Q: How does an antibody grip a surface where arginines, a lysine and an aspartate lie among glycines, prolines and a few greasy side chains? Burying such charges costs them their water, so they need new partners. The target is a putative MazF endoribonuclease from Actinomycetes, and the binder is an antibody Fv.

Target: MNRGEIWTVAGGVYAGKPRPAVIVQDDLFDATRSVTVAPMTSALLDAPLMRIRIAGRDGRLSGLDHDSDVMIDKLTTVRRSNVHARVGRLTAEQVVEVERAMMAFLGLAR

Starting Fv: VH: QVQLQESGPGLVKPSETLSLTCAVSGHSSVSEYRWGWIRQPPGRGLEWIGSILYGDPPITNPSLKSRATISVDTSKNQFSLKLNSVTAADTAVYYCARIRGVSRSFAYWGQGTLVTVSS VL: DIQLTQSPSFLSASVGDRVTIICRASQGINESVAWYQQKPGKAPKLLIYAADDLQSGVPSRFSGSGSGTEFTLTISSLQPEDFATYYCQQYFFTPITFGQGTKVEIK

Backbone model:
């Protein structure tokens, strides 16, 4: 499980449907019991600073079936045990877009 | 619309290798999406063989152990199955399919090809 | 491995009937279930994924429900083209597994 990978996240075997999320936590912190992710949604919103569009048919290794947005405004920390299946990964360019958006959203851009 | 077509020998001798290819067309690339193999013995249910996302190692059914290999050929827009050391129990209709990334359901299927394992 | 047991294995019904097929999992798989229709000599066709999401192009008389260990496929008014074998599939755990099938035949 590495930064930039897309995994399904679920609350457990009786919880709701697994949902895709991007691992945004740096790989240096691979021993934490929880991991910080950016959830993804197919409910698309044109909001460039809060939503990063990942095209489902862009020839990339995302593994997604539909166009989806990475939700920068919904960063969350989940237990590693709730991270189930690897869907795919972002391209290096897409990871940079997510990183820039997180910096802007969190007020870290100078 | 994606189209999938299996091809390969319909008859394979015991102990030999079953080798199938799935041709992908209709605005889809094998370097996109997840692709998989499913088989169905005559008159019986469905068995998942494995799947591959290009650039990742394939995942295969543990019941097949190391006998199954799945690979991608981007230059031909195809993905393939090899199943080593076949027996009569491997006689089945073999399907290739495109797999949804999140819901791991098989949204699009090939027509299927019967492979008979017989002397 | 997750065993999926379908009930009934065989069902005789008339056009217009409401048909319900049950799939039970050997342990909880949340809503990670798909349903397929297969006619003789044809590949399976995806009907439902994520327990209750209808695949594009599938008639609305098909519906799914359930979570945890018990799931249902319902055909609200059976049509002549619906006589087929139906399979459930789970994808919460690896390996992916299928139910044994339910054959729906004309009464």
């Amino acid at each position: 499980m590495n930064r930039g990978e897309i995994w399904t996240v679920a609350g457990g075997v009786y919880a709701g449907k697994p949902r895709p999320a991007v691992i945004v936590q740096d790989d240096l912190f691979d021993a934490t019991r929880s991991v910080t992710v950016a959830p993804m949604t197919s409910a698309l919103l044109d909001a460039p600073l809060m939503r990063i569009r990942i095209a489902g048919r862009d020839g990339r290794l995302s593994g997604l079936d539909h166009d989806s947005d990475v939700m920068i405004d919904k960063l969350t920390t989940v237990r590693r045990s709730n991270v189930h299946a690897r869907v795919g990964r972002l391209t290096a360019e897409q990871v940079v877009e997510v990183e820039r958006a997180m910096m802007a959203f969190l007020g870290l851009a100078r | 619309q994606v189209q999938l077509q299996e091809s390969g020998p319909g008859l394979v001798k015991p102990s030999e290798t079953l080798s199938l290819t799935c041709a992908v067309s209709g605005h889809s690339s094998v370097s996109e999406y997840r692709w998989g193999w499913i088989r169905q013995p005559p008159g019986r249910g469905l068995e998942w063989i494995g799947s591959i996302l290009y650039g990742d190692p394939p995942i295969t059914n543990p019941s097949l152990k190391s006998r199954a290999t799945i690979s991608v050929d981007t230059s031909k827009n195809q993905f393939s199955l090899k199943l080593n050391s076949v027996t009569a129990a491997d006689t089945a209709v073999y399907y290739c399919a495109r797999i949804r990334g999140v819901s791991r359901s098989f949204a699009y299927w090939g027509q299927g090809t019967l492979v008979t394992v017989s002397s | 491995d997750i065993q999926l047991t379908q009930s009934p294995s065989f069902l005789s019904a008339s056009v217009g009937d409401r048909v319900t097929i049950i799939c039970r999992a050997s342990q909880g798989i949340n809503e990670s279930v798909a349903w397929y229709q297969q006619k003789p000599g044809k590949a399976p066709k995806l009907l439902i994924y994520a327990a209750d999401d209808l695949q594009s192009g599938v008639p609305s008389r098909f519906s799914g429900s359930g979570s945890g260990t018990e799931f249902t496929l319902t055909i609200s008014s059976l049509q002549p083209e619906d006589f087929a074998t139906y399979y459930c599939q789970q994808y919460f755990f690896t390996p992916i597994t299928f139910g044994q099938g339910t054959k729906v035949e004309i009464k």

A: The site spans helix, strand and loop, so shape matters alongside charge. All structures and binding changes here are computed by a model that assesses predicted interfaces, and none is measured. Numbering runs sequentially along each chain. Each design is built on and compared with the template, the best design so far.

Q: What does heavy-chain L53F with light-chain S32V do?

A: Predicted binding is essentially unchanged, so the starting Fv remains the template. In CDR-H2, the phenylalanine extends leucine's contact with target G63 to L61 and S62, and in CDR-L1 the valine settles against target P18, which serine only grazed. Losses elsewhere, including the salt bridge from heavy-chain R100 to target D65, may offset this.

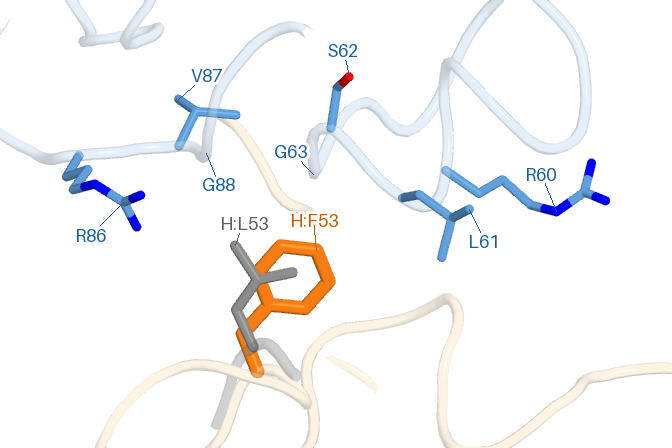
Heavy-chain L53F beside target L61, S62 and G63, with the old side chain gray, the new one orange and target residues blue. Here and below, any dashes link polar atoms that lie close in one sampled model; the text counts only contacts that most of the models share.

Q: And light-chain E31M/S32A, in CDR-L1?

A: The pair is predicted to strengthen binding and becomes the template. Methionine lies against target K17 as glutamate did, while alanine gives up serine's faint touch on target P18. The glutamate made no salt bridge, so a nonpolar chain may suit the lysine's hydrocarbon stem better, though the contacts show no clear gain.

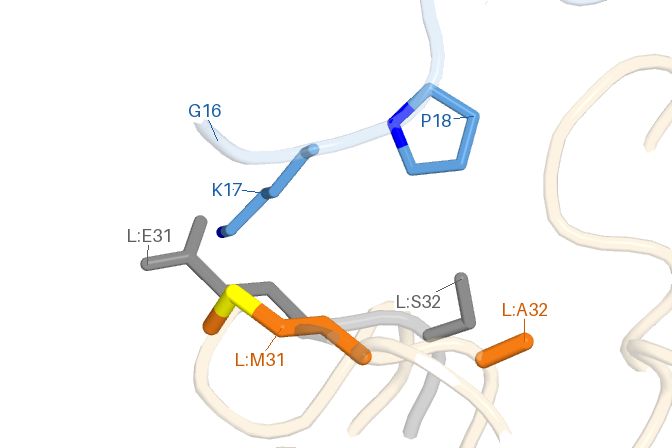
Light-chain E31M/S32A near target G16, K17 and P18.

Q: What about light-chain F92L/T94N, in CDR-L3?

A: This is computed to be favorable, and both substitutions carry forward. Phenylalanine rested against target H84, whereas leucine reaches P18 too, perhaps because its branched shape fits between the rings. Position 94 has no lasting contact either way. CDR-H3 also trades contacts, so the source of the gain is uncertain.

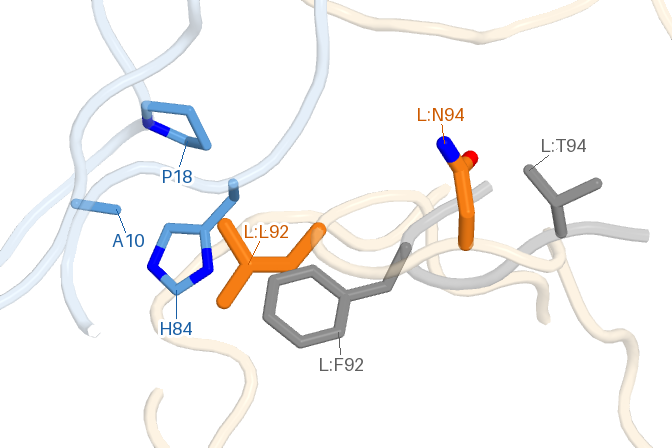
Light-chain F92L/T94N with target A10, P18 and H84.

Q: How does heavy-chain V102L with light-chain A50I fare?

A: It is predicted to weaken binding sharply, and the template stays. In CDR-H3, V102 nestles among target P20, D65 and V87, with a backbone hydrogen bond to D65. In CDR-L2, A50 sits against target K17. The enlarged pair cannot be placed reliably, which suggests crowding at one or both spots but leaves no contacts to inspect.

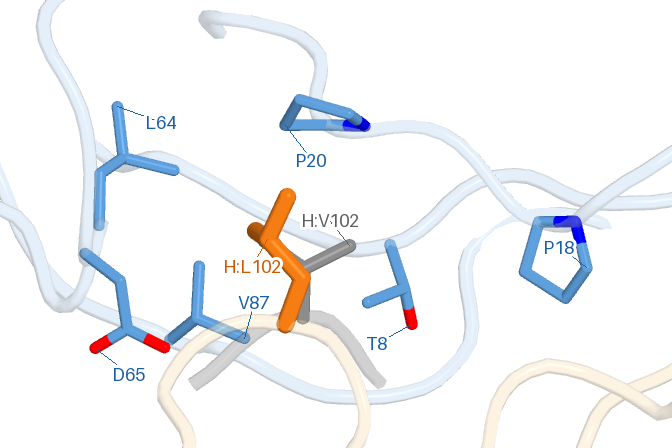
Heavy-chain V102L among target P20, D65 and V87.

Q: What comes of heavy-chain D56Q/G101S?

A: The design is computed to be unfavorable and is set aside. In CDR-H2, D56 forms salt bridges with target R86 and R89, while neutral glutamine offers hydrogen bonds to R86 and the L61 backbone. In CDR-H3, serine keeps glycine's backbone bond to target D65 and adds bonds to D65 and G63. These probably fail to repay the lost charge pairing.

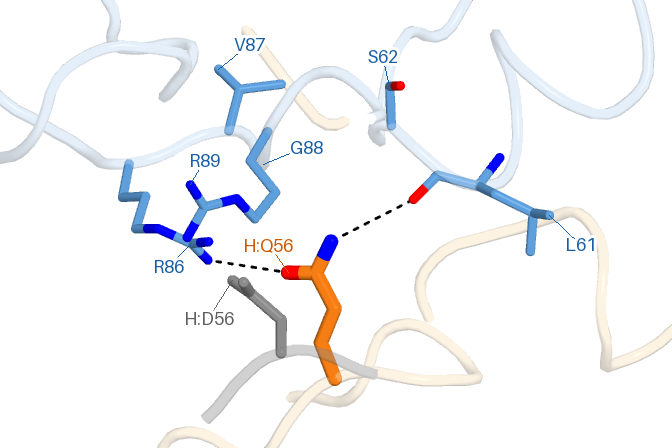
Heavy-chain D56Q near target L61, R86 and R89.

Q: And heavy-chain R100K with light-chain L92F?

A: Together they are predicted to weaken binding greatly, so neither is kept. In CDR-H3, arginine lies against target D65, which the shorter lysine scarcely reaches despite its equal charge. The restored phenylalanine keeps target H84 but loses P18, and CDR-L1 contacts shift. That fits the earlier case for leucine, although the lysine may share the cost.

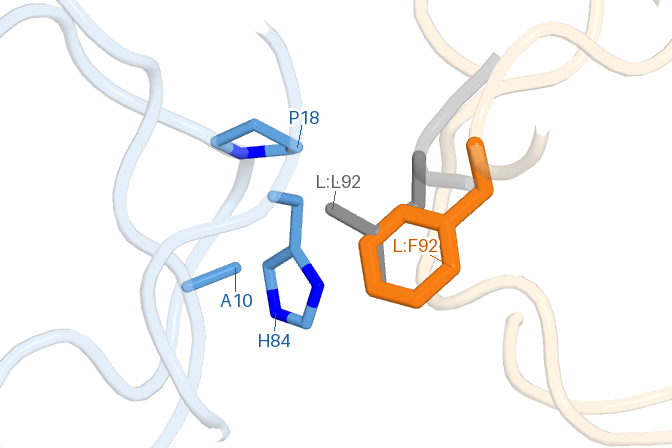
Light-chain L92F with target A10, P18 and H84.

Q: What happens with heavy-chain S31Q and light-chain F93N?

A: They are predicted to strengthen binding and form the new template. In CDR-L3, asparagine replaces a ring contact on target H84 with a hydrogen bond, a natural match for histidine's nitrogens. In CDR-H1, glutamine only brushes target R57 and L61, much as serine brushed L61, but nearby heavy-chain Y33 gains a backbone-to-backbone bond with target R60. Either change could help.

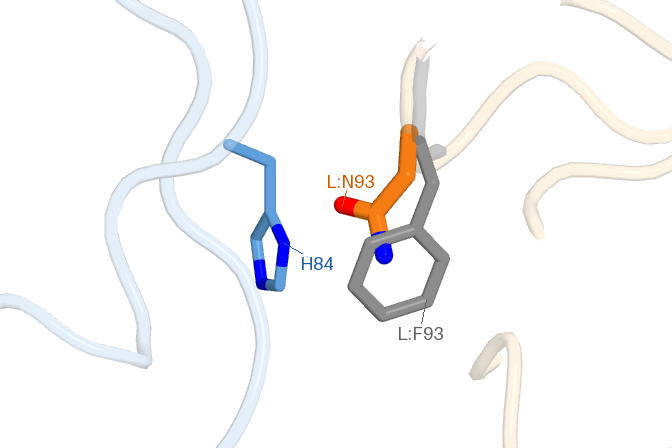
Light-chain F93N beside target H84.

Q: What of heavy-chain E32S with light-chain V33L?

A: The computed effect is neutral, and the template stands. In CDR-H1, serine exchanges glutamate's salt bridges to target R57 and R60 for a hydrogen bond to R60, which heavy-chain Q31 now also bonds. Light-chain position 33, in CDR-L1, stays off the target. Those bridges seem replaceable, perhaps because water competes for them.

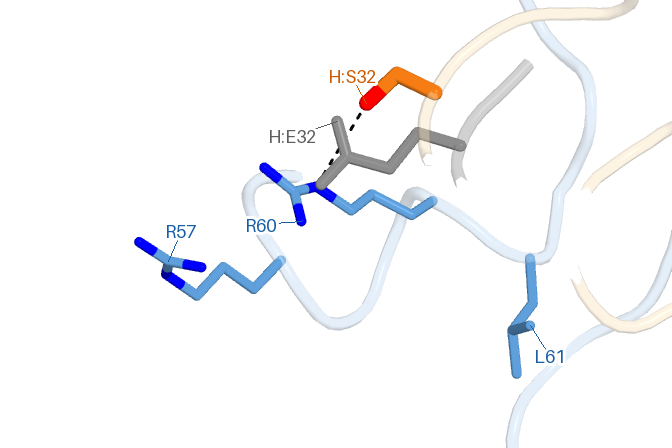
Heavy-chain E32S near target R57, R60 and L61.

Q: And heavy-chain R34K/G55F?

A: Binding is predicted to stay about level, so the template is retained. In CDR-H1, lysine keeps arginine's hydrogen bond to the target V87 backbone and adds one to R86, as either cation can donate to carbonyls. In CDR-H2, phenylalanine preserves glycine's backbone bond to target R89 and leans on L61, without evident net benefit.

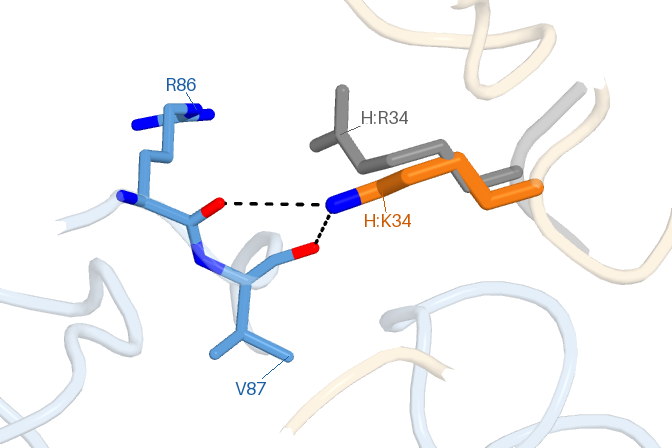
Heavy-chain R34K beside target R86 and V87.

Q: How does heavy-chain D56E with light-chain M31Y compare?

A: It is computed to be unfavorable and is dropped. Glutamate retains the salt bridges to target R86 and R89. Tyrosine still covers target G16 and K17 but lacks methionine's backbone bond to G16, and light-chain A32 loses a contact it has acquired with target P18. The bulky ring may displace CDR-L1, though the longer acid could also cost something.

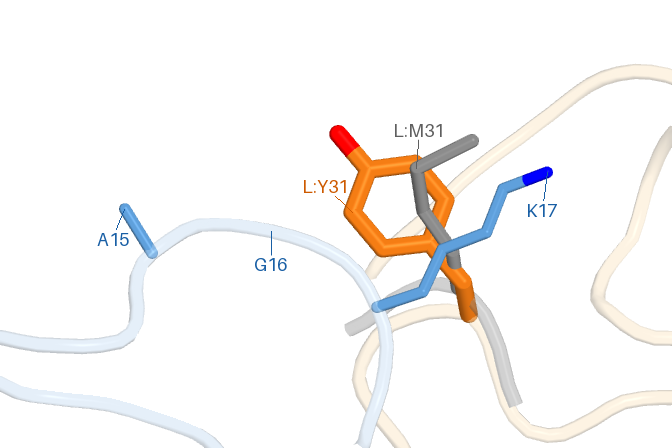
Light-chain M31Y with target A15, G16 and K17.

Q: What does heavy-chain Y33E/R34Q do in CDR-H1?

A: A large weakening of binding is predicted, leaving the template in place. Glutamate abandons tyrosine's packing and backbone bond with target R60. It pairs with target R57 but also approaches D65, where like charges repel. Glutamine bonds to the target G63 backbone instead of V87, so both of the loop's original holds are gone.

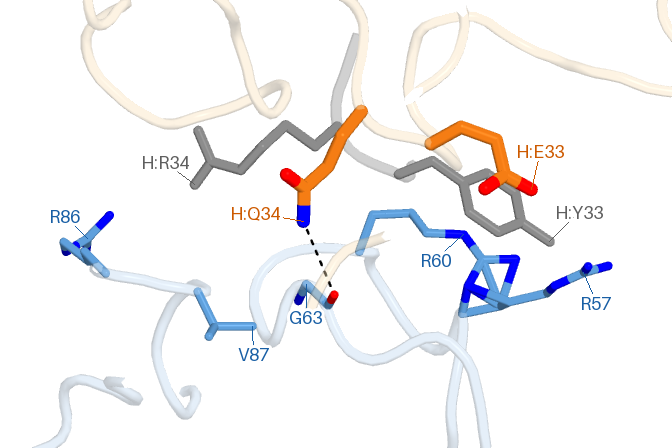
Heavy-chain Y33E/R34Q with target R57, R60, G63 and V87.

Q: And heavy-chain Y33E/L53Y?

A: This pair is computed to be unfavorable and is not adopted. Glutamate hardly meets target R60, and the backbone bond disappears again. The new tyrosine leaves target G63 to rest against L61 and bond to its backbone. Both Y33E designs lose that hold on R60, which points to position 33 without isolating it.

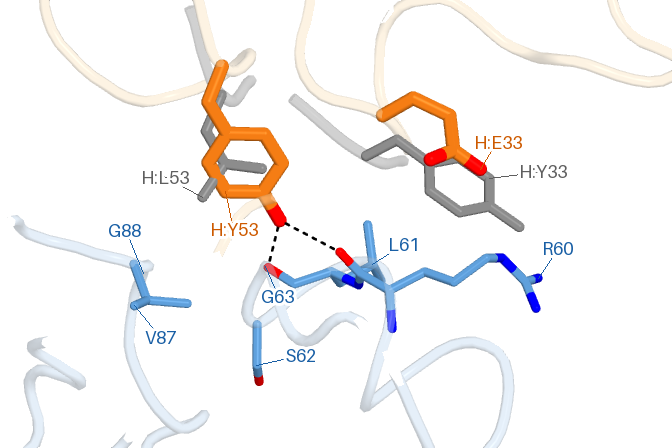
Heavy-chain Y33E/L53Y near target R60, L61 and G63.

Q: What about heavy-chain R104V with light-chain Y91L?

A: It is predicted to weaken binding severely, and the template holds. In CDR-H3, arginine reaches target A85 and valine does not. In CDR-L3, leucine skims target P18 just as tyrosine did. CDR-H1 also loses its salt bridges and backbone bond at the target helix, suggesting that the replaced residues help position the loops.

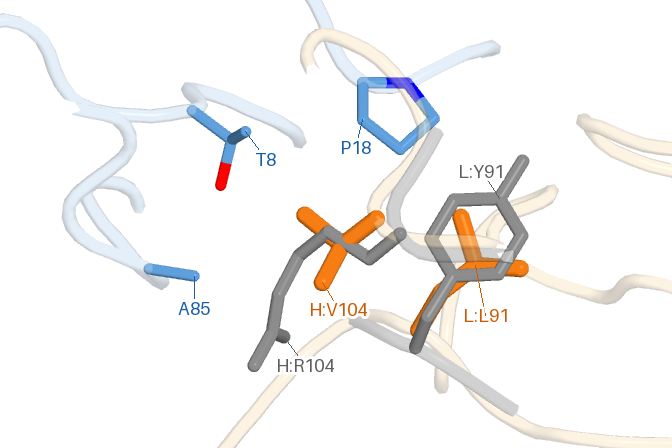
Heavy-chain R104V and light-chain Y91L with target T8, P18 and A85.

Q: And heavy-chain G101F with light-chain D52W?

A: These are computed to be highly unfavorable and are discarded. G101 bonds through its backbone to target D65, and D52, in CDR-L2, forms a salt bridge with target K17. With both rings present, no dependable arrangement emerges. Crowding and lost charge pairing are plausible causes, but neither can be confirmed.

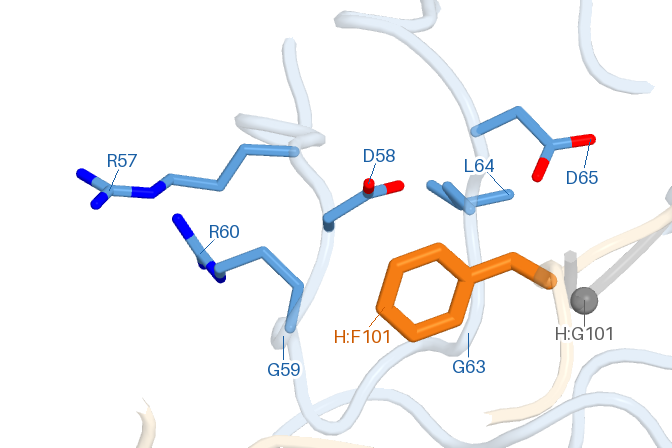
Heavy-chain G101F near target G63, L64 and D65.

Q: How does heavy-chain I99V/R104L fare, in CDR-H3?

A: Predicted binding weakens markedly, so the template is unchanged. Valine grazes target D65, where isoleucine had no lasting contact, and leucine keeps only a trace of arginine's contact with target A85. Heavy-chain Y33 and R100 lose their grip on target R60 and D65, respectively. Both designs lacking R104 suffer beyond that position, hinting at a supporting role.

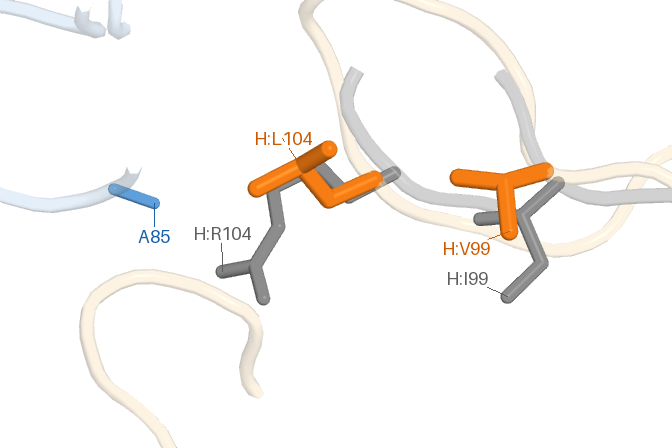
Heavy-chain I99V/R104L near target A85.

Q: What follows from light-chain N30Y/M31Q, in CDR-L1?

A: No appreciable change in binding is predicted, and the template stays. Tyrosine widens asparagine's contact with target A10 to G11 and G16, though CDR-H1 loses some contacts. Glutamine reproduces methionine's packing against target G16 and K17 and its backbone bond, so a slender, uncharged side chain may be what matters here.

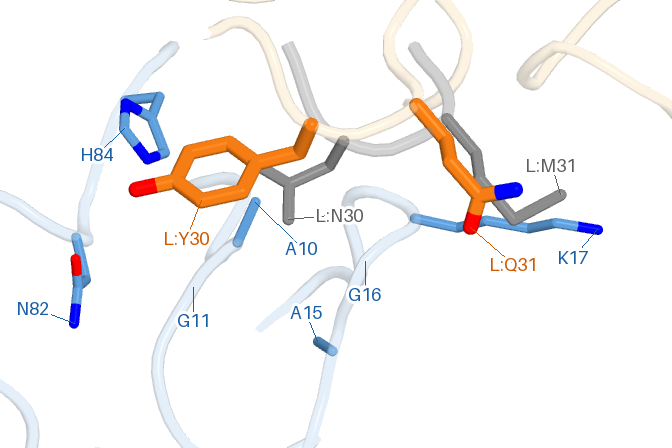
Light-chain N30Y/M31Q with target A10, G11, G16 and K17.

Q: And heavy-chain Y33W/L53V?

A: The combination is computed to be unfavorable and is not kept. Tryptophan preserves tyrosine's packing and backbone bond with target R60, but valine falls short of target G63, which leucine touched. That gap is the likelier cause, although the larger ring may contribute, since heavy-chain E32 no longer lies against target R57.

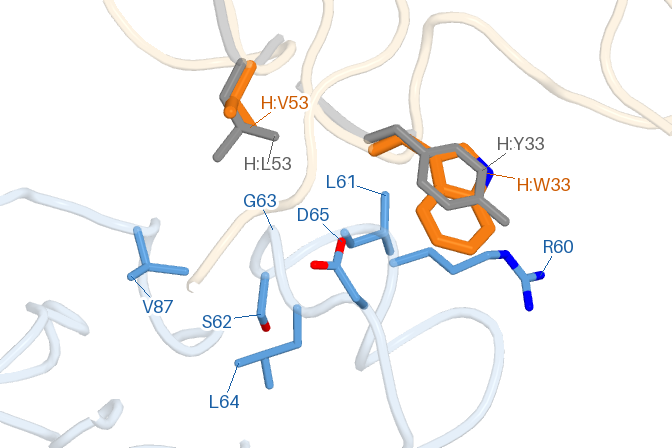
Heavy-chain Y33W/L53V with target R60, L61 and G63.

Q: Which design is best overall?

A: It is the template carrying heavy-chain S31Q and light-chain E31M/S32A/F92L/F93N/T94N. It is predicted to bind far more strongly than the starting Fv, with a confidently modelled interface.

Final Fv: VH: QVQLQESGPGLVKPSETLSLTCAVSGHSSVQEYRWGWIRQPPGRGLEWIGSILYGDPPITNPSLKSRATISVDTSKNQFSLKLNSVTAADTAVYYCARIRGVSRSFAYWGQGTLVTVSS VL: DIQLTQSPSFLSASVGDRVTIICRASQGINMAVAWYQQKPGKAPKLLIYAADDLQSGVPSRFSGSGSGTEFTLTISSLQPEDFATYYCQQYLNNPITFGQGTKVEIK

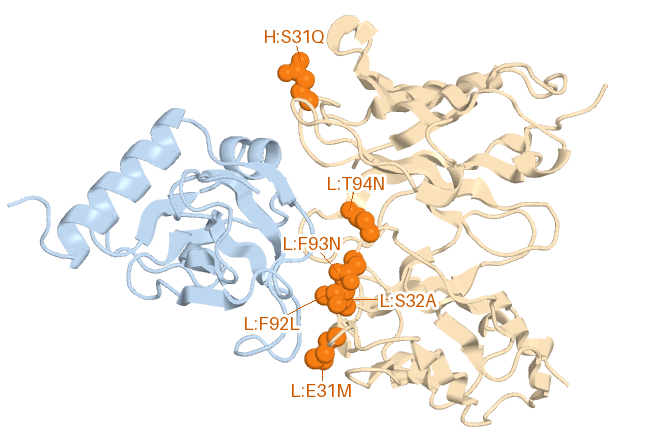
The whole final complex, with the target pale blue, the binder pale orange and side chains that differ from the start as orange spheres.

Q: What does this target want from a binder?

A: On the heavy chain, the predictions favor an acid at 56 facing target R86 and R89, tyrosine at 33 against target R60, a cationic donor at 34 for the target V87 backbone, and leucine or perhaps phenylalanine at 53 over target G63. They favor a compact G101 and V102 by target D65, flanked by R100 and R104. The charge at heavy-chain 32 appears optional.

On the light chain, they favor a slender, neutral residue at 31 along target G16 and K17, with A50, D52 and D53 also around that lysine. Leucine at 92 spans target P18 and H84, and asparagine at 93 bonds to the histidine.

Because the substitutions come in pairs, each preference is an inference. The predictions argue against an acid at heavy-chain 33, hydrophobic replacements for heavy-chain R104, and added bulk where the binder closely meets target P20, D65 and K17.